The target is a bacterial mRNA interferase toxin of the RelE/StbE family, part of a type II toxin-antitoxin system. Its binding site spans helical and strand residues, with a largely hydrophobic stretch beside a group of charged side chains.

Target sequence: MLKLSYTSQFKRDYKRYEHNKTVVDALQEALNKLITEIPLPAKYKDHQLKGNLNNCRECHLTPDVLLLYRIQDEVLILVRIGTHSNLFN

Starting sequence of the 71-residue minibinder: QEEEEEEEVTESLFEFMFNVRFEIRIDEMFENGEITEEQYRALKRKFRRMFRQFYKSGKNFEEFMEFFEEQ

The structures and effects described here are computed predictions and have not been verified by measurement. The binder meets the target through its first helix, where all edits lie unless noted. Each trial is compared with the parent sequence, the best design up to that point, and edits are carried forward only where stated.

Trial 1 makes the edit E23->Q. Binder E23 hydrogen-bonds to target Y6 and lies against target K11, forming a salt bridge with it. The variant is expected to be a much weaker binder. It adopts a different pose, in which the glutamine only grazes target Q28 and N32. Glutamine has nearly the shape of glutamate but no charge, which suggests that pairing with K11 helps hold the helix in place.

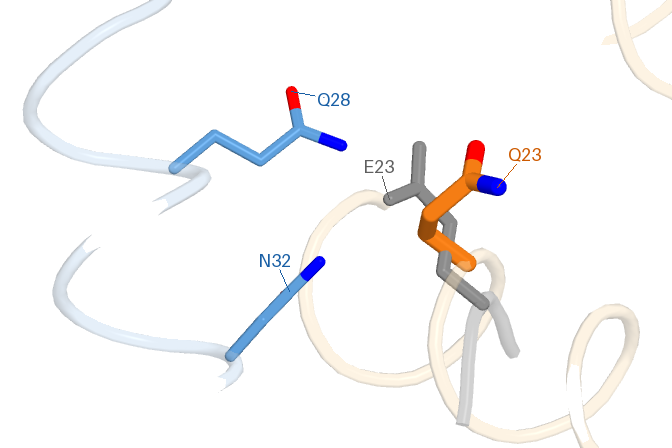
E23->Q near target Q28 and N32, with the old binder overlaid on the new pose, the old side chain gray, the new one orange and target residues blue. The close-ups each come from a single predicted structure, whose polar contacts are dashed; the text goes by what most predictions agree on, which may be fewer bonds.

Trial 2 tests M17->L, at a methionine that rests against target Y14 and L27. A weaker binder is expected. Leucine touches target Q28 instead, while binder V20 picks up target K11. The shorter, branched side chain probably cannot reach the surface that methionine covers in this parent.

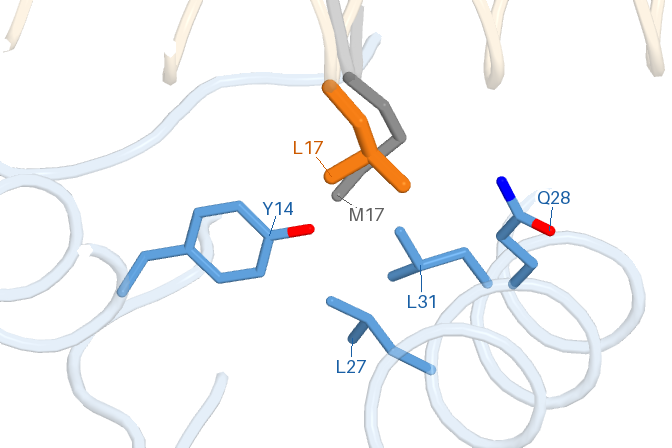
M17->L with target Y14, L27, Q28 and L31.

In trial 3 the edit is F16->I. The phenylalanine sits among L4, S5, Y6 and L78 of the target's strands and L31 of a target helix. This design is expected to be a much weaker binder, and the model cannot place it reliably. Isoleucine is also hydrophobic, but presumably lacks the breadth to span this patch as the ring does.

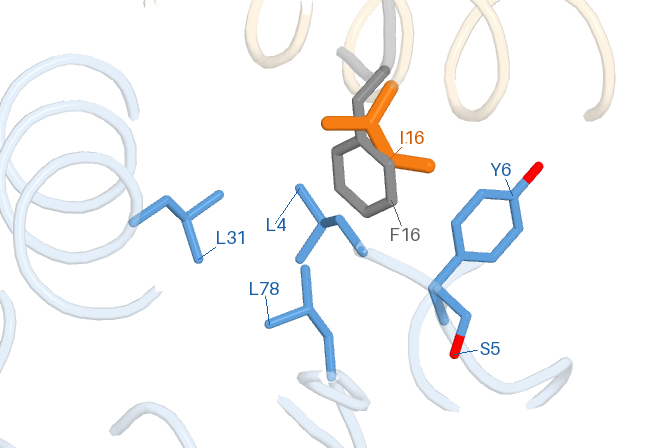
F16->I with target L4, S5, Y6, L31 and L78.

Trial 4 combines N19->L and E23->W. Both original residues hydrogen-bond to target Y6, and E23 also pairs with target K11. Together the edits are expected to give a much weaker binder, with no dependable pose. Removing the charge at 23 could be enough, as trial 1 suggests, so the leucine cannot be judged separately.

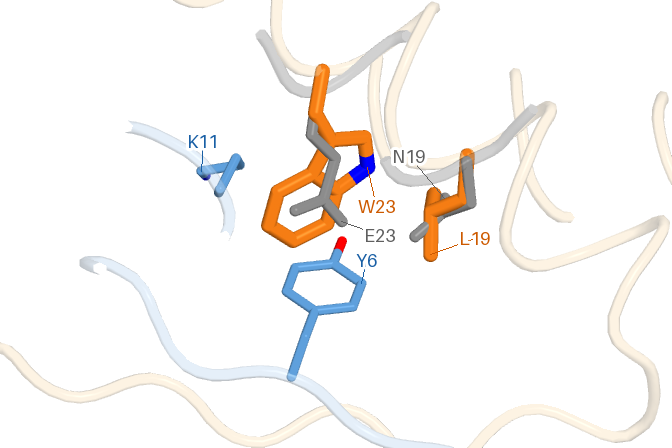
N19->L and E23->W with target Y6 and K11.

Trial 5 pairs L13->Q with F16->W. Binder L13 contacts target L31, N32 and I35, next to the patch that F16 occupies. The result is expected to be a much weaker binder, and its position on the target is uncertain. Glutamine brings a polar amide to a mostly hydrophobic surface and tryptophan may be too large for its space, but either or both could be responsible.

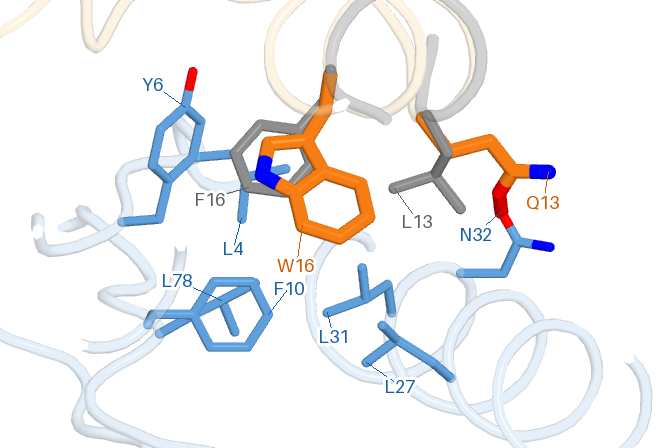
L13->Q and F16->W with target L4, Y6, F10, L27, L31, N32 and L78.

Trial 6 introduces V20->W, where the valine nestles against target Y6 and Y14. Here a much weaker binder is expected, and no trustworthy arrangement of the complex emerges. The space between the helix and these tyrosines is likely too tight for an indole ring.

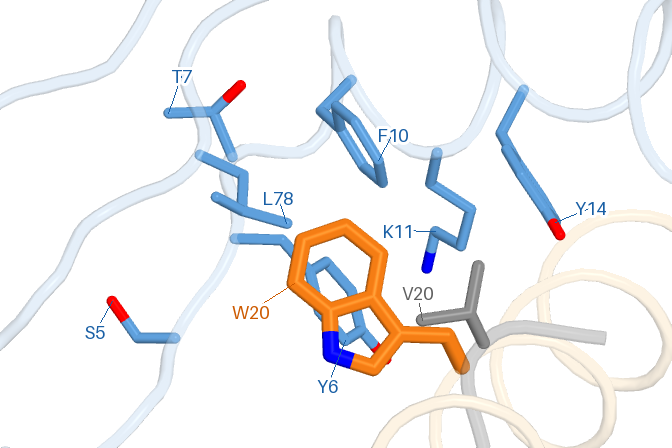
V20->W overlaid on the parent's pose, with target residues including Y6, F10, K11 and Y14.

Trial 7 makes the edits F16->L and R21->S. Binder F16 covers the patch around target L4, Y6 and L78, while R21 lies along target E18, forms a salt bridge with it and hydrogen-bonds to target H19. The variant is expected to be a much weaker binder. The pose changes, moving the leucine to target Y14, L27, Q28 and L31 and leaving the serine without a lasting partner. Both the ring and the charge probably help position the helix, though their shares cannot be separated here.

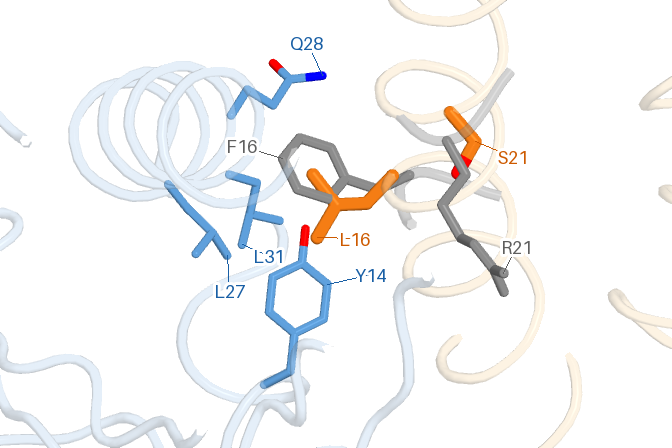
F16->L and R21->S with target Y14, L27, Q28 and L31, the old binder overlaid on the new pose.

Trial 8 applies R21->A alone, replacing the arginine that engages target E18 and H19. It is expected to yield a much weaker binder. Alanine merely brushes E18 and offers neither a charge nor a side-chain hydrogen bond. The arginine therefore appears important in its own right, probably for both its reach and its positive charge.

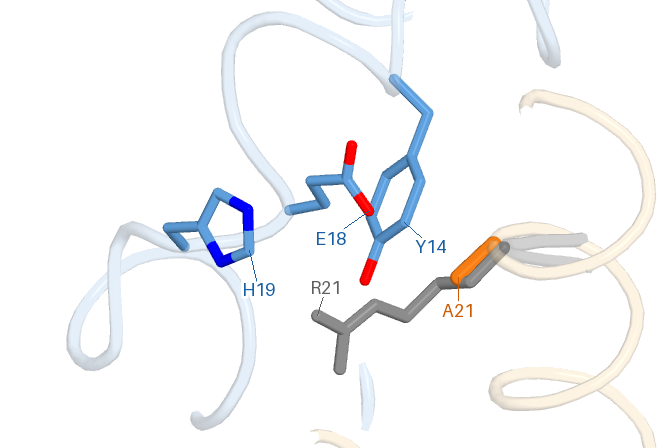
R21->A with target Y14, E18 and H19.

Trial 9 joins E11->D, at a position with no persistent target contact, to F16->V, at the ring that spans target L4, S5, Y6, L31 and L78. The pair is expected to make a weaker binder. The aspartate stays clear of the target, the valine retains only L4 and Y6, and binder N19 loses its hydrogen bond to Y6. Reduced coverage at 16 is the likelier cause, although the contacts do not explain why this variant suffers less than the isoleucine one.

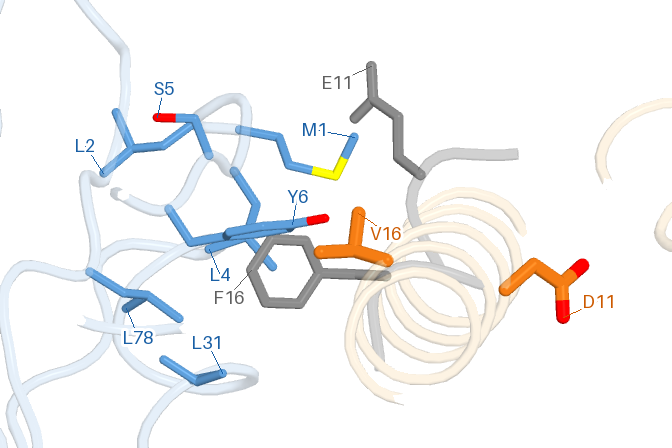
E11->D and F16->V with target residues including L4, S5, Y6, L31 and L78.

The edit in trial 10 is I24->R. The isoleucine lies against target K11 and K15. This variant is expected to be a much weaker binder, for which the model finds no convincing pose. Isoleucine can rest on the hydrocarbon stems of the lysines, whereas arginine adds bulk and a positive charge that they would likely repel.

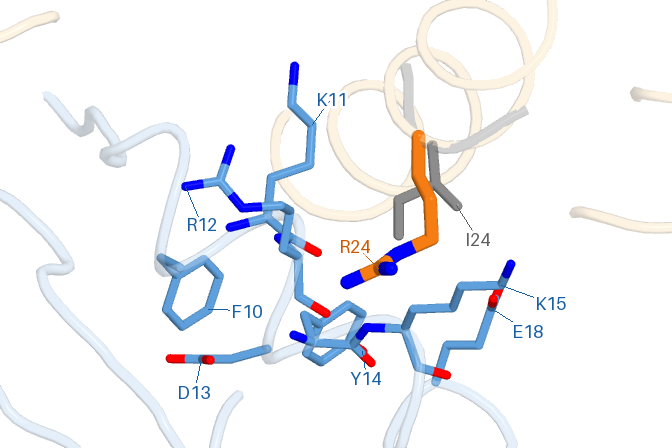
I24->R overlaid on the parent's pose, with target residues including K11, Y14, K15 and E18.

Trial 11 tests S12->V, at a serine that makes no consistent contact with the target. The variant is expected to be a stronger binder and becomes the parent sequence. Valine lightly touches target M1 and L4. A small nonpolar group may extend the hydrophobic edge of the interface, though such faint contacts are only a partial explanation.

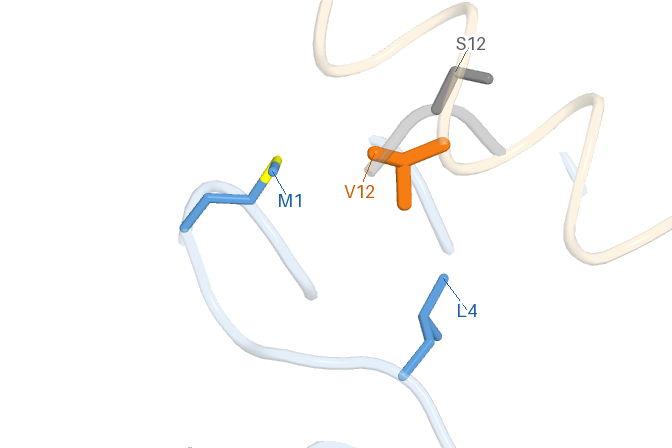
S12->V with target M1 and L4.

Trial 12 combines L13->V and E28->Q. Binder L13 contacts target L31, N32 and I35, and binder E28 forms a salt bridge with target K15. A stronger binder is expected, and both edits join S12->V in the parent sequence. The valine meets target Q28, L31 and N32, while the new glutamine just skims K15. Elsewhere, binder V9 gains target N32, V20 gains target F10, M17 exchanges target Y14 for target Q28, and N19 loses its hydrogen bond to target Y6. The smaller residue at 13 may let the helix settle differently, but neither edit is tested alone.

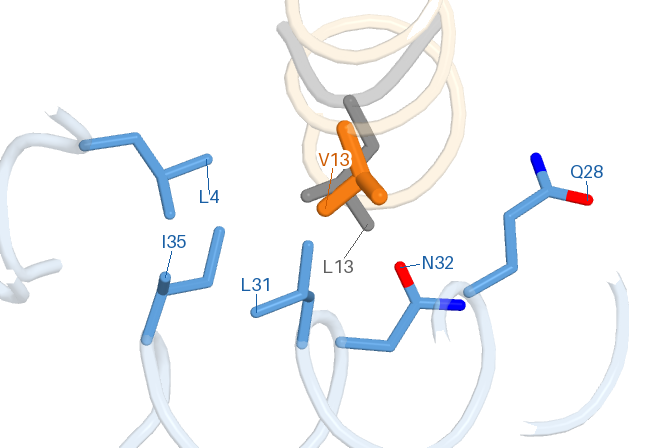
L13->V with target L4, Q28, L31, N32 and I35.

Trial 13 returns to M17->L, with the methionine now against target V24, L27 and Q28. The variant is expected to be about as strong a binder as the parent sequence, which is retained. Leucine keeps only L27, binder V20 gains target K11, and binder V9 loses target M1. The edit may cost less than in trial 2 because this parent has already given up the contact between M17 and target Y14.

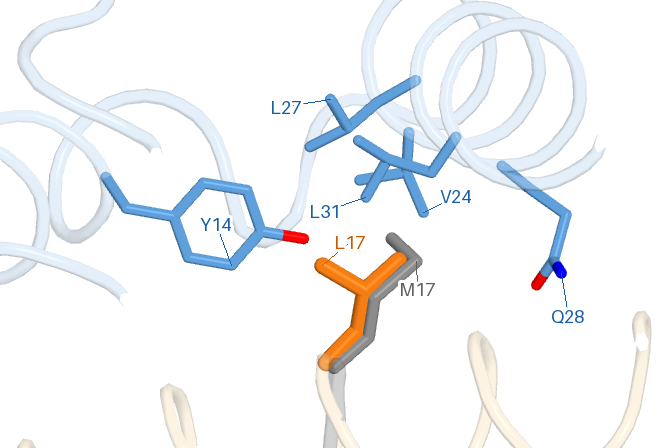
M17->L with target Y14, V24, L27, Q28 and L31.

Trial 14 makes the edit Q28->Y, at the binder glutamine that skims target K15. This is expected to be a weaker binder. Tyrosine finds no stable partner, binder V20 loses target F10, and binder E23 no longer lies snugly against target K11. Binder E62, in the third helix, also moves away from the similarly charged target E18. The ring seems to add bulk without a surface to rest on.

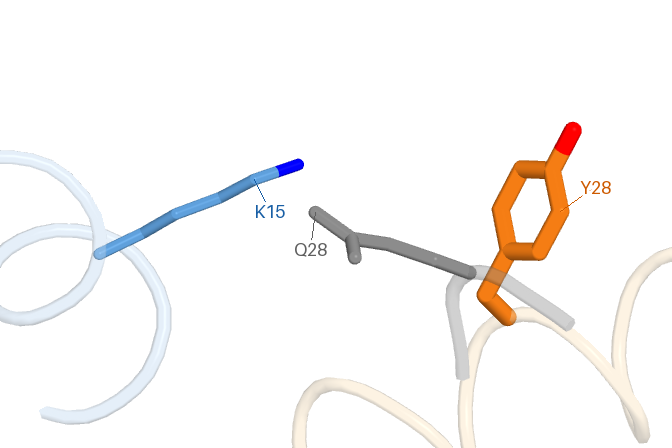
Q28->Y in the binder, with target K15.

Trial 15 pairs R21->S, at the arginine that engages target E18 and H19, with E37->K, at a second-helix position with no regular target contact. The design is expected to be a much weaker binder. Serine hydrogen-bonds to E18 but loses the salt bridge and H19, and the lysine stays off the target. The changes at binder V20, E23 and E62 seen in trial 14 recur. Given trial 8, loss of the arginine is the probable cause.

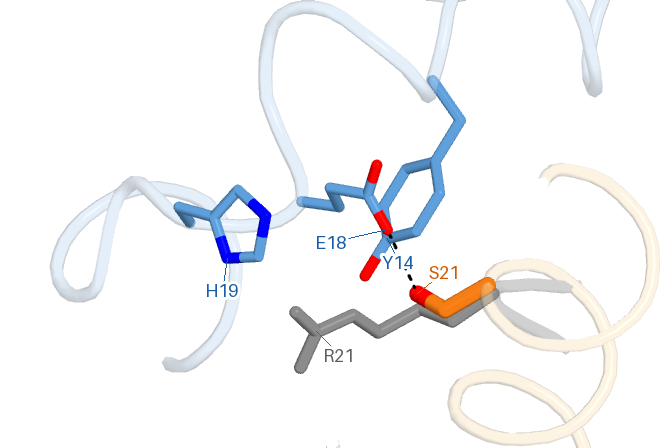
R21->S with target Y14, E18 and H19.

Trial 16 tests N19->Q, where the asparagine now only grazes target Y6. The edit is expected to produce a weaker binder. Glutamine touches Y6 just as lightly, so the local contacts do not explain the result. The same changes at binder V20, E23 and E62 appear again, which suggests that those contacts are easily disturbed.

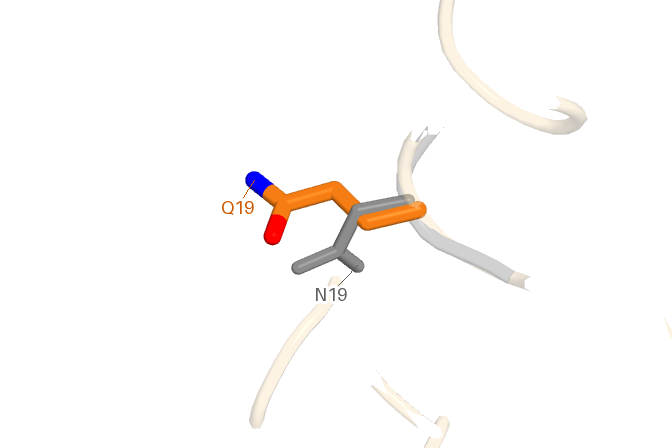
N19->Q, with no target residue near enough to be drawn.

Trial 17 combines V13->A and D27->N. Binder V13 contacts target Q28, L31 and N32, and binder D27 forms a salt bridge with target K11. A much weaker binder is expected. Alanine keeps only L31, and asparagine makes only glancing contact with K11. Binder V12 and M17 gain target I35 and L31, respectively, but E23 loses its close fit against K11 and E62 leaves target E18 and H19. Thinner packing at 13 and the missing charge at 27 are both plausible causes.

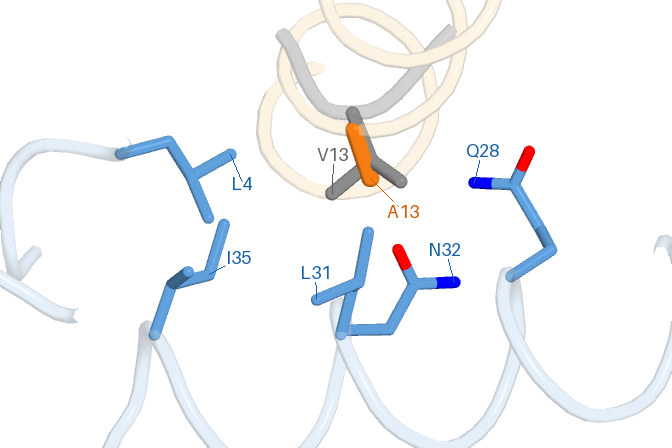
V13->A with target L4, Q28, L31, N32 and I35.

Trial 18 introduces E6->L, at a glutamate with no sustained target contact. The variant is expected to be a weaker binder. Leucine does not engage the target either, so the contacts offer no explanation.

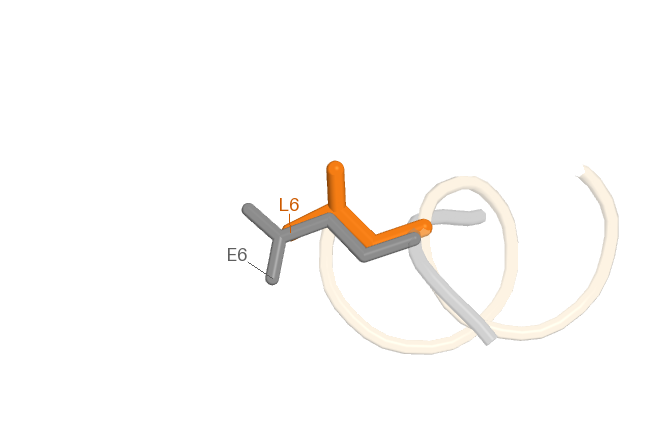
E6->L, with no target residue within drawing range.

The best design overall is that of trial 12, which carries S12->V, L13->V and E28->Q. It is expected to be a much stronger binder than the starting design, and its interface is modelled with confidence.

Final sequence: QEEEEEEEVTEVVFEFMFNVRFEIRIDQMFENGEITEEQYRALKRKFRRMFRQFYKSGKNFEEFMEFFEEQ

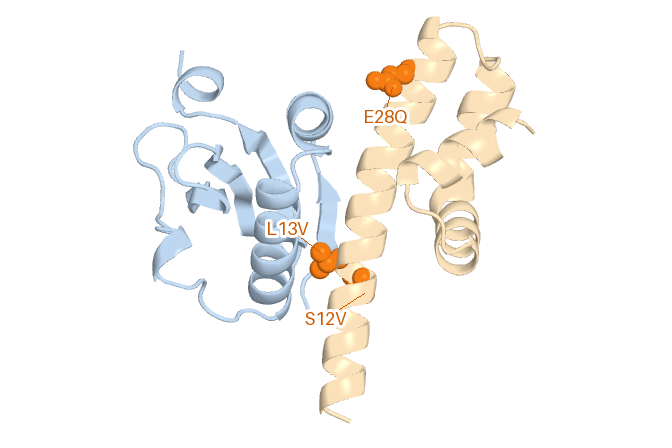
The whole final complex, with the target pale blue, the binder pale orange and the side chains that differ from the start as orange spheres.

The predictions favor a helix with closely fitted hydrophobic side chains followed by complementary charges. Binder position 16 is best served by phenylalanine, spanning target L4, S5, Y6, L31 and L78, and position 20 by a compact residue such as valine against target Y6, F10 and Y14. Valines at 9 and 13 cover the target helix from Q28 to T36, and valine is preferred to serine at 12. Methionine at 17 meets target V24, L27 and Q28, with leucine tolerated only in the later background.

At the charged end, the predictions favor arginine at binder position 21 for target E18 and H19, glutamate at 23 for target Y6 and K11, and a nonpolar residue at 24 against target K11, Y14 and K15. Aspartate at 27 also pairs with K11, though its value is not isolated, while the salt bridge from 28 to K15 appears dispensable alongside valine at 13. They disfavor replacing the ring at 16 with an aliphatic group, placing large aromatics at 20 or 28, shortening R21, neutralizing E23 and putting a positive charge at 24 beside the target's lysines.